User: The target is a colicin D domain-containing protein from Pseudomonadota. What site does my 65-residue minibinder cover?

Target, possibly a single domain: MPAGYREGNSVGAAFNERGGLPEGYRRVINTKTGNTEVLAADGKLYLETSNGLTPKAGGNLAGLVDAEKNIAGAKSNGFAEALTGVTQKQLDKKFKHASDFGVVTTKKNSETLAQYESAIKTHMASTSTIQQGTYGFVKDSKVFFNSATNNAVVLDATGNFVTGFKLSPGTQQFENFIKNGVLR

Starting binder: SMEELRALMKEFRDGMRELRRAIRDAREAGDLQALHQEEENAETWRDYMRSRRRALMKKMREENQ

Predicted starting complex, target first:
């Protein structure tokens, strides 16, 4: 996988209305933008639109990098390093979502806040978690989604925990997130 | 600067107007999931913009020292 890119996700339907990509094309994540892009076998990059693939200006990656090597490196600790900060204040504000992450309690105290923090860190470290898109209400945010749980964790531009919650397949929010890379 | 602060507050009001519209539309459609999500979005927007305002005010105070 070329520098600045990660293997794309297979969650949900294809991004285009044709239901799939041409042979030799694959989805990759631009780690600077958080957006999914399409990498052709020849190294050219495309943006996926409802009308098809549009060439990205200046988007040609010299040589293809072995995807298994890039995946293995990223998958060893998931996206644990992307999470640079979690404050008790933010955990407290978002504790209403803790049950989505397996913290099953109505008591909010230092112990259960620590359990919520631990659950967020577990989500970030999971090898099933992918980076997909941005959250529409925090500039330059990053979204980390796990299709096994349907949980998403949102980090701000500097890696601080903003919120986390479970997405519901079949909702307009979920479809926009999968299709357009914008969580709203 | 005061210009930066005015621009930030305009951004905040514009986002709140959009969110209030989305909340109203979800309520009228009876879409409880969309309603709860847009209410969550509004809470996050307020916190985010409050944090940005606080940072700008701190910057302005330091420049006046």
């Amino acid at each position: 996988m070329p520098a600045g890119y990660r293997e794309g996700n297979s969650v949900g339907a294809a991004f285009n209305e044709r239901g799939g990509l041409p042979e030799g094309y694959r989805r990759v994540i631009n780690t600077k933008t958080g957006n999914t892009e399409v990498l052709a076998a020849d190294g050219k990059l495309y943006l996926e639109t409802s009308n098809g693939l549009t060439p990205k200006a200046g988007g040609n990656l010299a040589g293809l990098v072995d995807a298994e090597k890039n995946i293995a490196g990223a998958k060893s600790n998931g996206f644990a390093e992307a999470l640079t900060g979690v404050t008790q204040k933010q955990l407290d504000k978002k504790f209403k979502h803790a049950s989505d992450f397996g913290v099953v309690t109505t008591k909010k105290n230092s112990e259960t806040l620590a359990q919520y923090e631990s659950a967020i860190k577990t989500h970030m470290a999971s090898t099933s978690t992918i980076q997909q898109g941005t959250y529409g209400f925090v500039k330059d945010s990053k979204v980390f989604f796990n299709s096994a749980t349907n949980n998403a964790v949102v980090l701000d531009a500097t890696g601080n925990f903003v919120t986390g919650f479970k997405l519901s397949p079949g909702t307009q929010q979920f479809e926009n997130f999968i299709k357009n890379g914008v969580l709203r | 600067s005061m210009e930066e602060l005015r621009a930030l507050m305009k951004e905040f009001r514009d986002g709140m107007r959009e969110l209030r519209r989305a909340i109203r539309d979800a309520r009228e459609a009876g879409d409880l999931q969309a309603l709860h999500q847009e209410e969550e979005n509004a809470e996050t927007w307020r916190d985010y913009m409050r944090s940005r305002r606080r940072a700008l005010m701190k910057k302005m105070r330091e420049e006046n020292q």

Advisor: The site combines a basic helical stretch (Lys93, Lys94, Lys96, His97) with a patch formed by Tyr135, Phe137, Val138 and Lys139, plus Gln173 and Arg184. The binder meets it mainly through helix 2. All structures and binding effects here are predictions from computed interfaces, not measurements. Each variant is compared with the reference, the best design so far.

User: Can I order aspartate in place of His36 without losing binding?

Advisor: Yes, binding is predicted to hold steady. Neither side chain makes a lasting target contact from this helix 2 position. The starting design remains the reference.

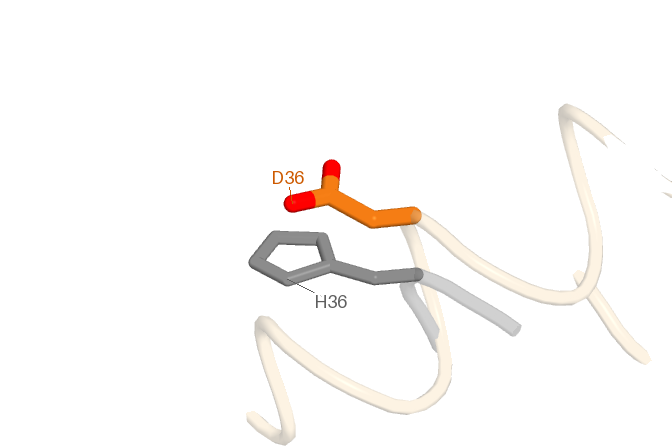
Aspartate (orange) in place of His36 (gray), with no target residue (otherwise blue) near enough to draw. The close-ups each come from a single predicted structure, whose polar contacts are dashed; only those that persist from model to model count as bonds in the text.

User: How does binding shift, if at all, with glycine in place of Tyr48?

Advisor: Predicted binding shifts downward. On helix 2, Tyr48 rests against the target's Val138 and Lys139 and hydrogen-bonds to the Lys139 backbone. Glycine gives up these contacts and may also loosen the helix.

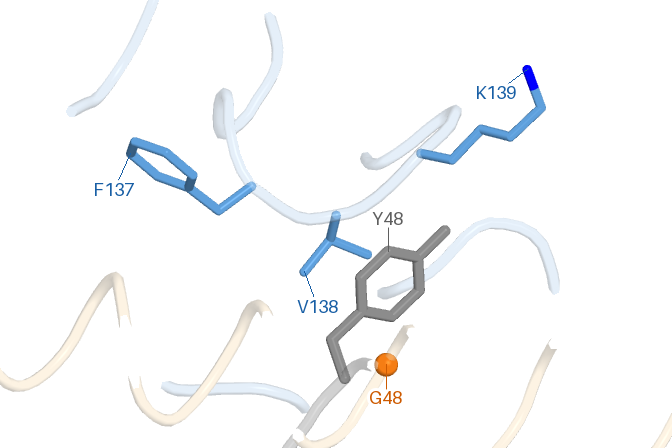
Glycine in place of Tyr48, with target Phe137, Val138 and Lys139.

User: What is the net effect of leucine in place of Thr44?

Advisor: A large predicted loss. Thr44, on helix 2, hydrogen-bonds to target Lys94 and touches target Tyr135. Leucine cannot form that bond, a plausible cause, though the variant cannot be reliably placed on the target.

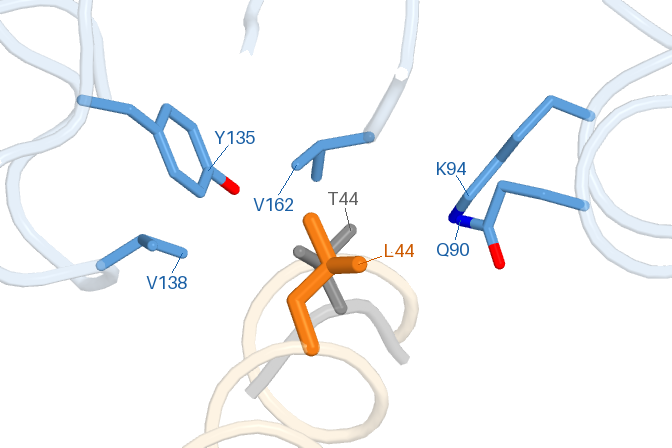
Leucine in place of Thr44, with target Lys94, Tyr135 and Val138.

User: True or false: histidine in place of Asn41, with aspartate in place of Thr44, weakens binding.

Advisor: False; it is predicted to bind better, and becomes the reference. On helix 2, His41 keeps asparagine's packing against target Tyr135 and Phe137 and also reaches Arg184. Asp44 takes over the hydrogen bond to Tyr135 and forms a salt bridge with target Lys94. That charge pairing may outweigh the binder's lost bridges to target Lys96, but neither mutation can be credited alone.

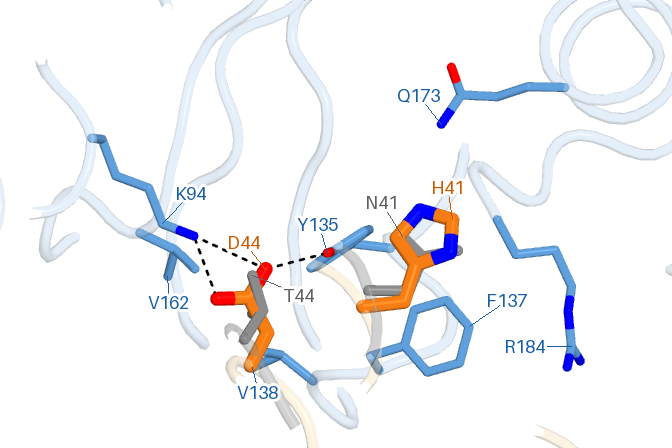
Histidine and aspartate in place of Asn41 and Thr44, with target Lys94, Tyr135, Phe137 and Arg184.

User: Can I order tryptophan in place of His41, plus asparagine in place of Tyr48, without losing binding?

Advisor: No, binding is expected to drop. Tryptophan retains histidine's partners and adds target Gln173. Asparagine still touches target Val138 but loses Lys139, which binder Arg52 now contacts. Either mutation could be responsible.

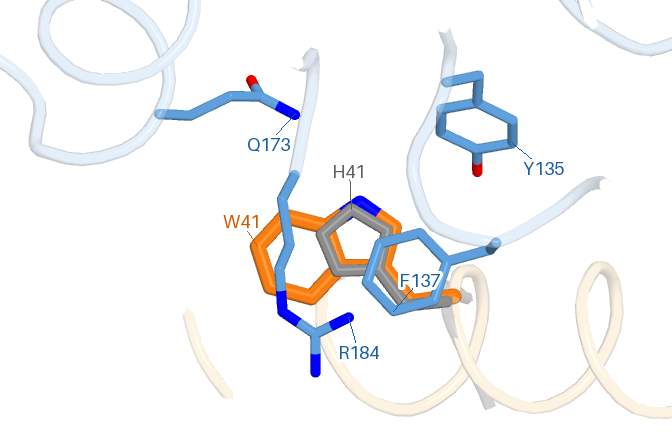
Tryptophan in place of His41, with target Tyr135, Phe137, Gln173 and Arg184.

User: Could you tell me how binding shifts with methionine in place of Gly15?

Advisor: It shifts upward in the prediction. Glycine offers the target nothing from this helix 1 position, whereas methionine reaches target Phe137. Its flexible, nonpolar chain probably helps bury the ring. Met15 joins His41 and Asp44 in the reference.

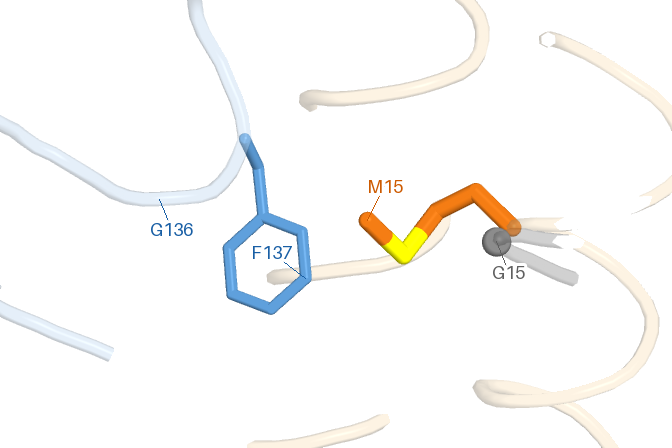
Methionine in place of Gly15, with target Gly136 and Phe137.

User: What is the net effect of asparagine in place of His41 and threonine in place of Asp44?

Advisor: A large net loss in computed binding. Restoring the starting residues recovers their hydrogen bonds but sacrifices position 41's contact with target Arg184 and position 44's salt bridge to target Lys94. The histidine and aspartate pair seems to matter with Met15 present too.

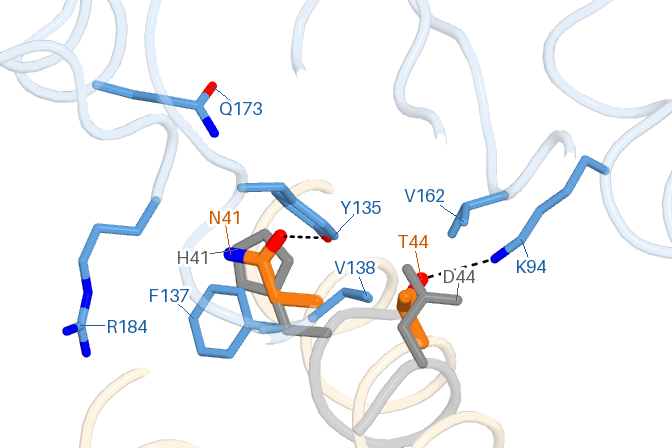
Asparagine and threonine in place of His41 and Asp44, with target Lys94, Tyr135, Phe137 and Arg184.

User: True or false: with phenylalanine in place of Trp45, the binder no longer matches the reference.

Advisor: True, it is predicted to bind less well. Both rings meet target Phe137 from helix 2, so the contacts do not explain the drop. Tryptophan's larger surface may fill the space better.

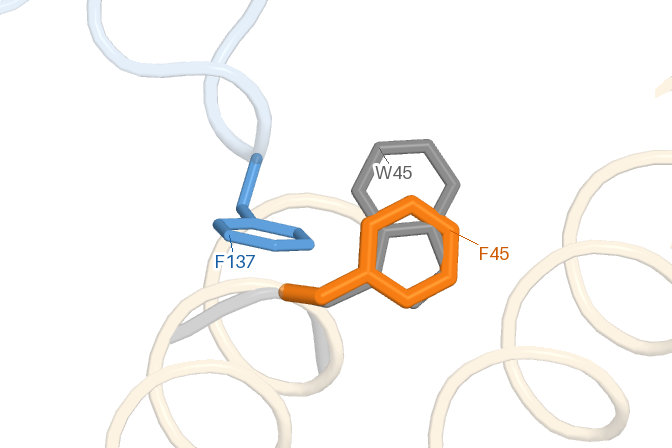
Phenylalanine in place of Trp45, with target Phe137.

User: Can I order aspartate in place of Tyr48 without worrying about binding?

Advisor: Yes, modelled binding stays about level, and the reference keeps tyrosine. Aspartate still touches target Val138 and trades packing against target Lys139 for a hydrogen bond to its backbone, while binder Arg52 settles against that lysine. Unlike glycine, it engages both residues, which may be why the ring is dispensable.

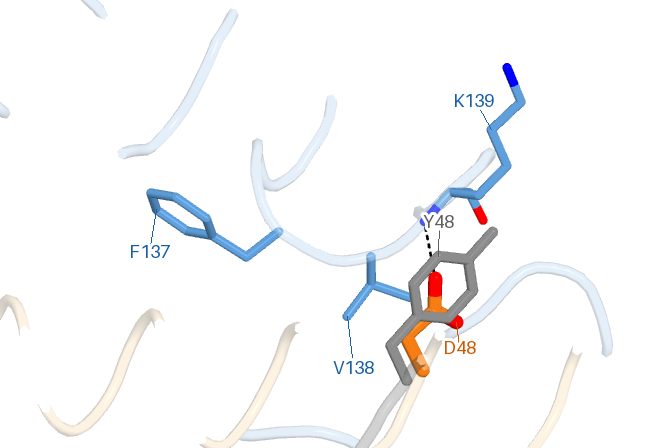
Aspartate in place of Tyr48, with target Phe137, Val138 and Lys139.

User: Does binding shift with isoleucine in place of Leu19 and tyrosine in place of Asp47?

Advisor: It is predicted to shift downward. Isoleucine, on helix 1, preserves leucine's contact with target Phe137. On helix 2, tyrosine exchanges a salt bridge to target Lys93 for contacts with the target's Gln90 and Val162 and a hydrogen bond to its Asp156. The missing bridge or isoleucine's different branching could be the cost.

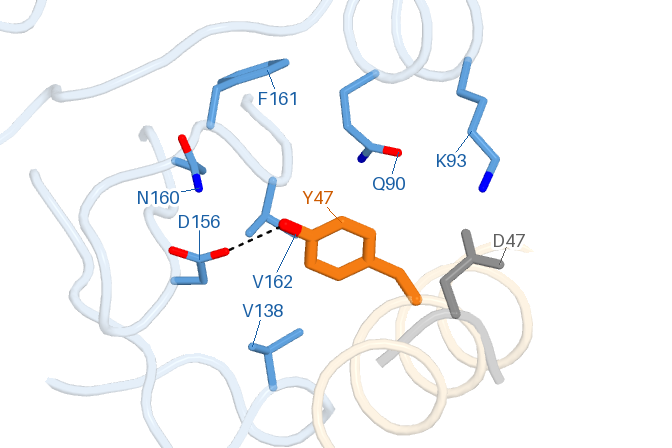
Tyrosine in place of Asp47, with target Gln90, Lys93, Asp156 and Val162.

User: What is the net effect of glutamate in place of Gln33?

Advisor: Essentially none is predicted. This helix 2 glutamine touches the target in the starting design, but has no stable partner in the current reference, and glutamate finds none either. Gln33 stays.

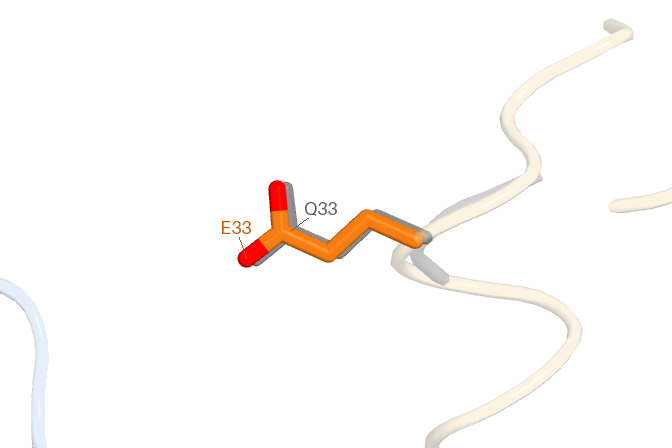
Glutamate in place of Gln33, with no target residue close enough to show.

User: True or false: phenylalanine in place of both Leu19 and Tyr48 weakens binding.

Advisor: True, predicted binding falls sharply. Position 19 still meets target Phe137, and position 48 still meets target Val138 and Lys139, leaving the loss unexplained. A rigid ring may fit poorly at 19, but the two mutations cannot be separated here.

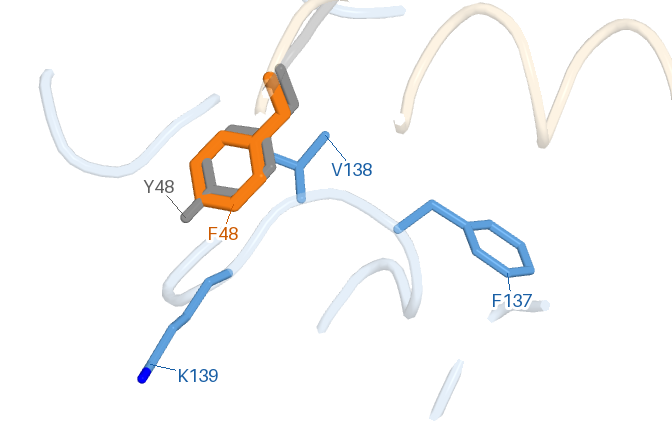
Phenylalanine in place of Tyr48, with target Phe137, Val138 and Lys139.

User: Can I order glutamine in place of Glu40, with valine in place of His41, and keep binding?

Advisor: No, a steep drop is expected. In the reference, Glu40 on helix 2 forms a salt bridge with target Lys94 and hydrogen-bonds to target His97, while His41 lies against the target's Tyr135, Phe137 and Arg184. Removing both the charge and the ring may undo this anchoring, although the variant has no trustworthy bound arrangement to inspect.

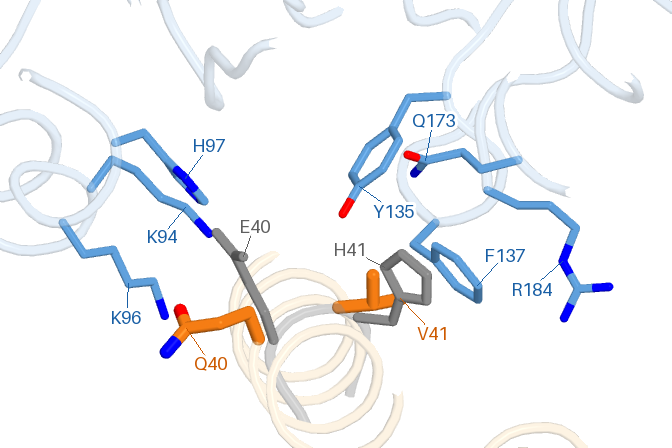
Glutamine and valine in place of Glu40 and His41, overlaid on the reference pose, with target Lys94, His97, Tyr135 and Phe137.

User: How does binding shift with aspartate in place of Glu43 and lysine in place of Asp44?

Advisor: Far downward, by prediction. In the reference, Glu43 on helix 2 touches target Lys93, and Asp44 pairs with target Lys94. A lysine at 44 would plausibly repel that partner, but the variant's placement is uncertain, and shortening residue 43 may contribute.

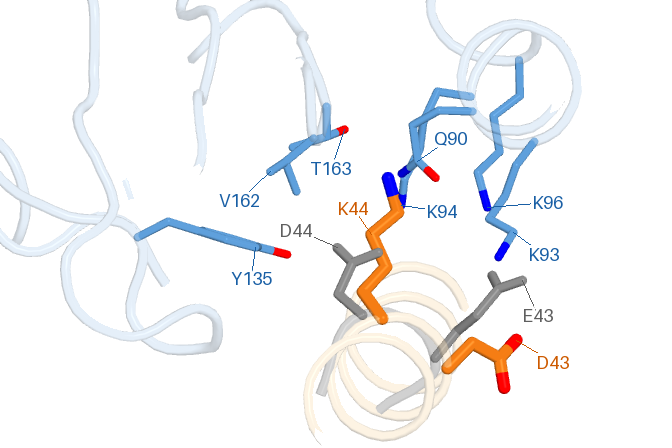
Aspartate and lysine in place of Glu43 and Asp44, overlaid on the reference pose, with target Lys93, Lys94, Lys96 and Tyr135.

User: What is the net effect of glutamate in place of Leu19 and phenylalanine in place of Trp45?

Advisor: A net loss in modelled binding. Both positions stay against target Phe137, and glutamate adds a salt bridge to target Arg184, while binder Glu43 loses target Lys93. Phenylalanine at 45 is already unfavorable alone, so glutamate's own effect is unclear; its bridge does not rescue the pair.

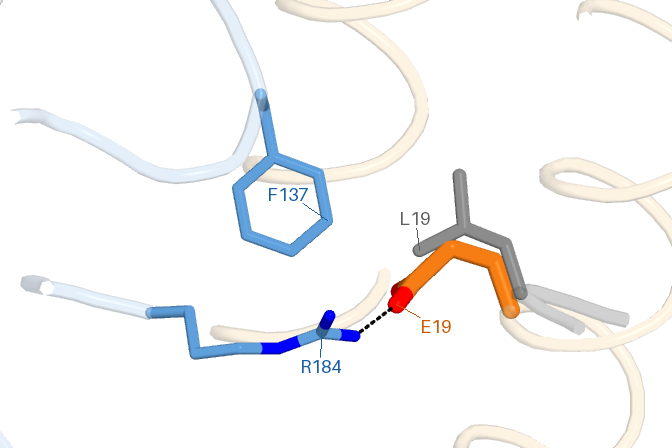
Glutamate in place of Leu19, with target Phe137 and Arg184.

User: True or false: alanine in place of Leu19 weakens binding.

Advisor: True, it is predicted to bind much less well. Alanine only grazes target Phe137, and the binder repositions. Its His41 loses Phe137 and its Tyr48 loses target Lys139, although its Glu38 gains a salt bridge to target Arg184. Leucine's bulk probably helps seat the helices.

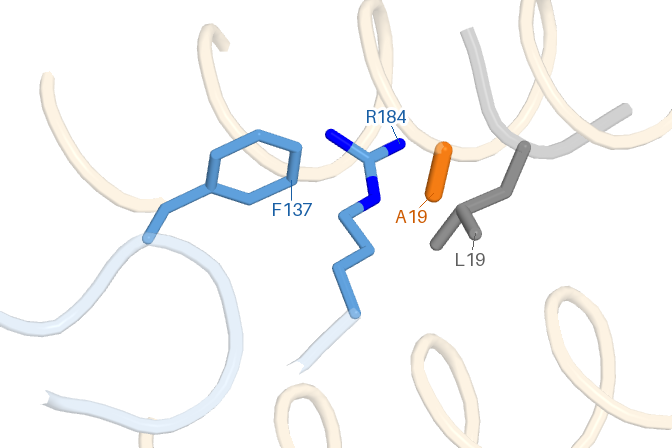
Alanine in place of Leu19, with target Phe137 and Arg184.

User: Which design is best overall?

Advisor: The one with methionine in place of Gly15, histidine in place of Asn41 and aspartate in place of Thr44. It is predicted to bind far better than the start, with a confidently modelled interface.

Final binder: SMEELRALMKEFRDMMRELRRAIRDAREAGDLQALHQEEEHAEDWRDYMRSRRRALMKKMREENQ

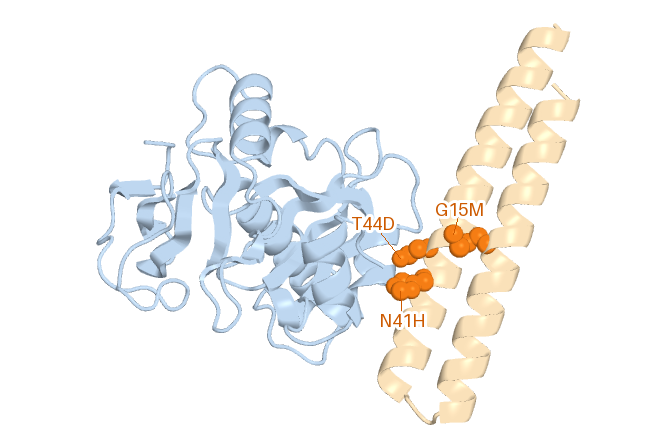
The final complex, with the target pale blue, the binder pale orange and its Met15, His41 and Asp44 side chains as orange spheres.

User: What does this target want from a binder?

Advisor: The predictions favor nonpolar cover for target Phe137, supplied by the binder's Met15, Leu19 and Trp45, with its His41 spanning the target's Tyr135, Phe137 and Arg184. They also favor acidic side chains facing the basic stretch: binder Glu40 and Asp44 for target Lys94, and binder Asp47 for target Lys93. Support for these acids and the histidine comes largely from paired mutations. Binder position 48 accepts tyrosine or aspartate, both engaging target Val138 and Lys139, while positions 33 and 36 tolerate acids without benefit.

In the binder, the predictions argue against leucine at 44, alanine at 19, phenylalanine at 45 and glycine at 48. Paired mutations also caution against a positive charge at 44, and against removing the charge at 40 together with the ring at 41.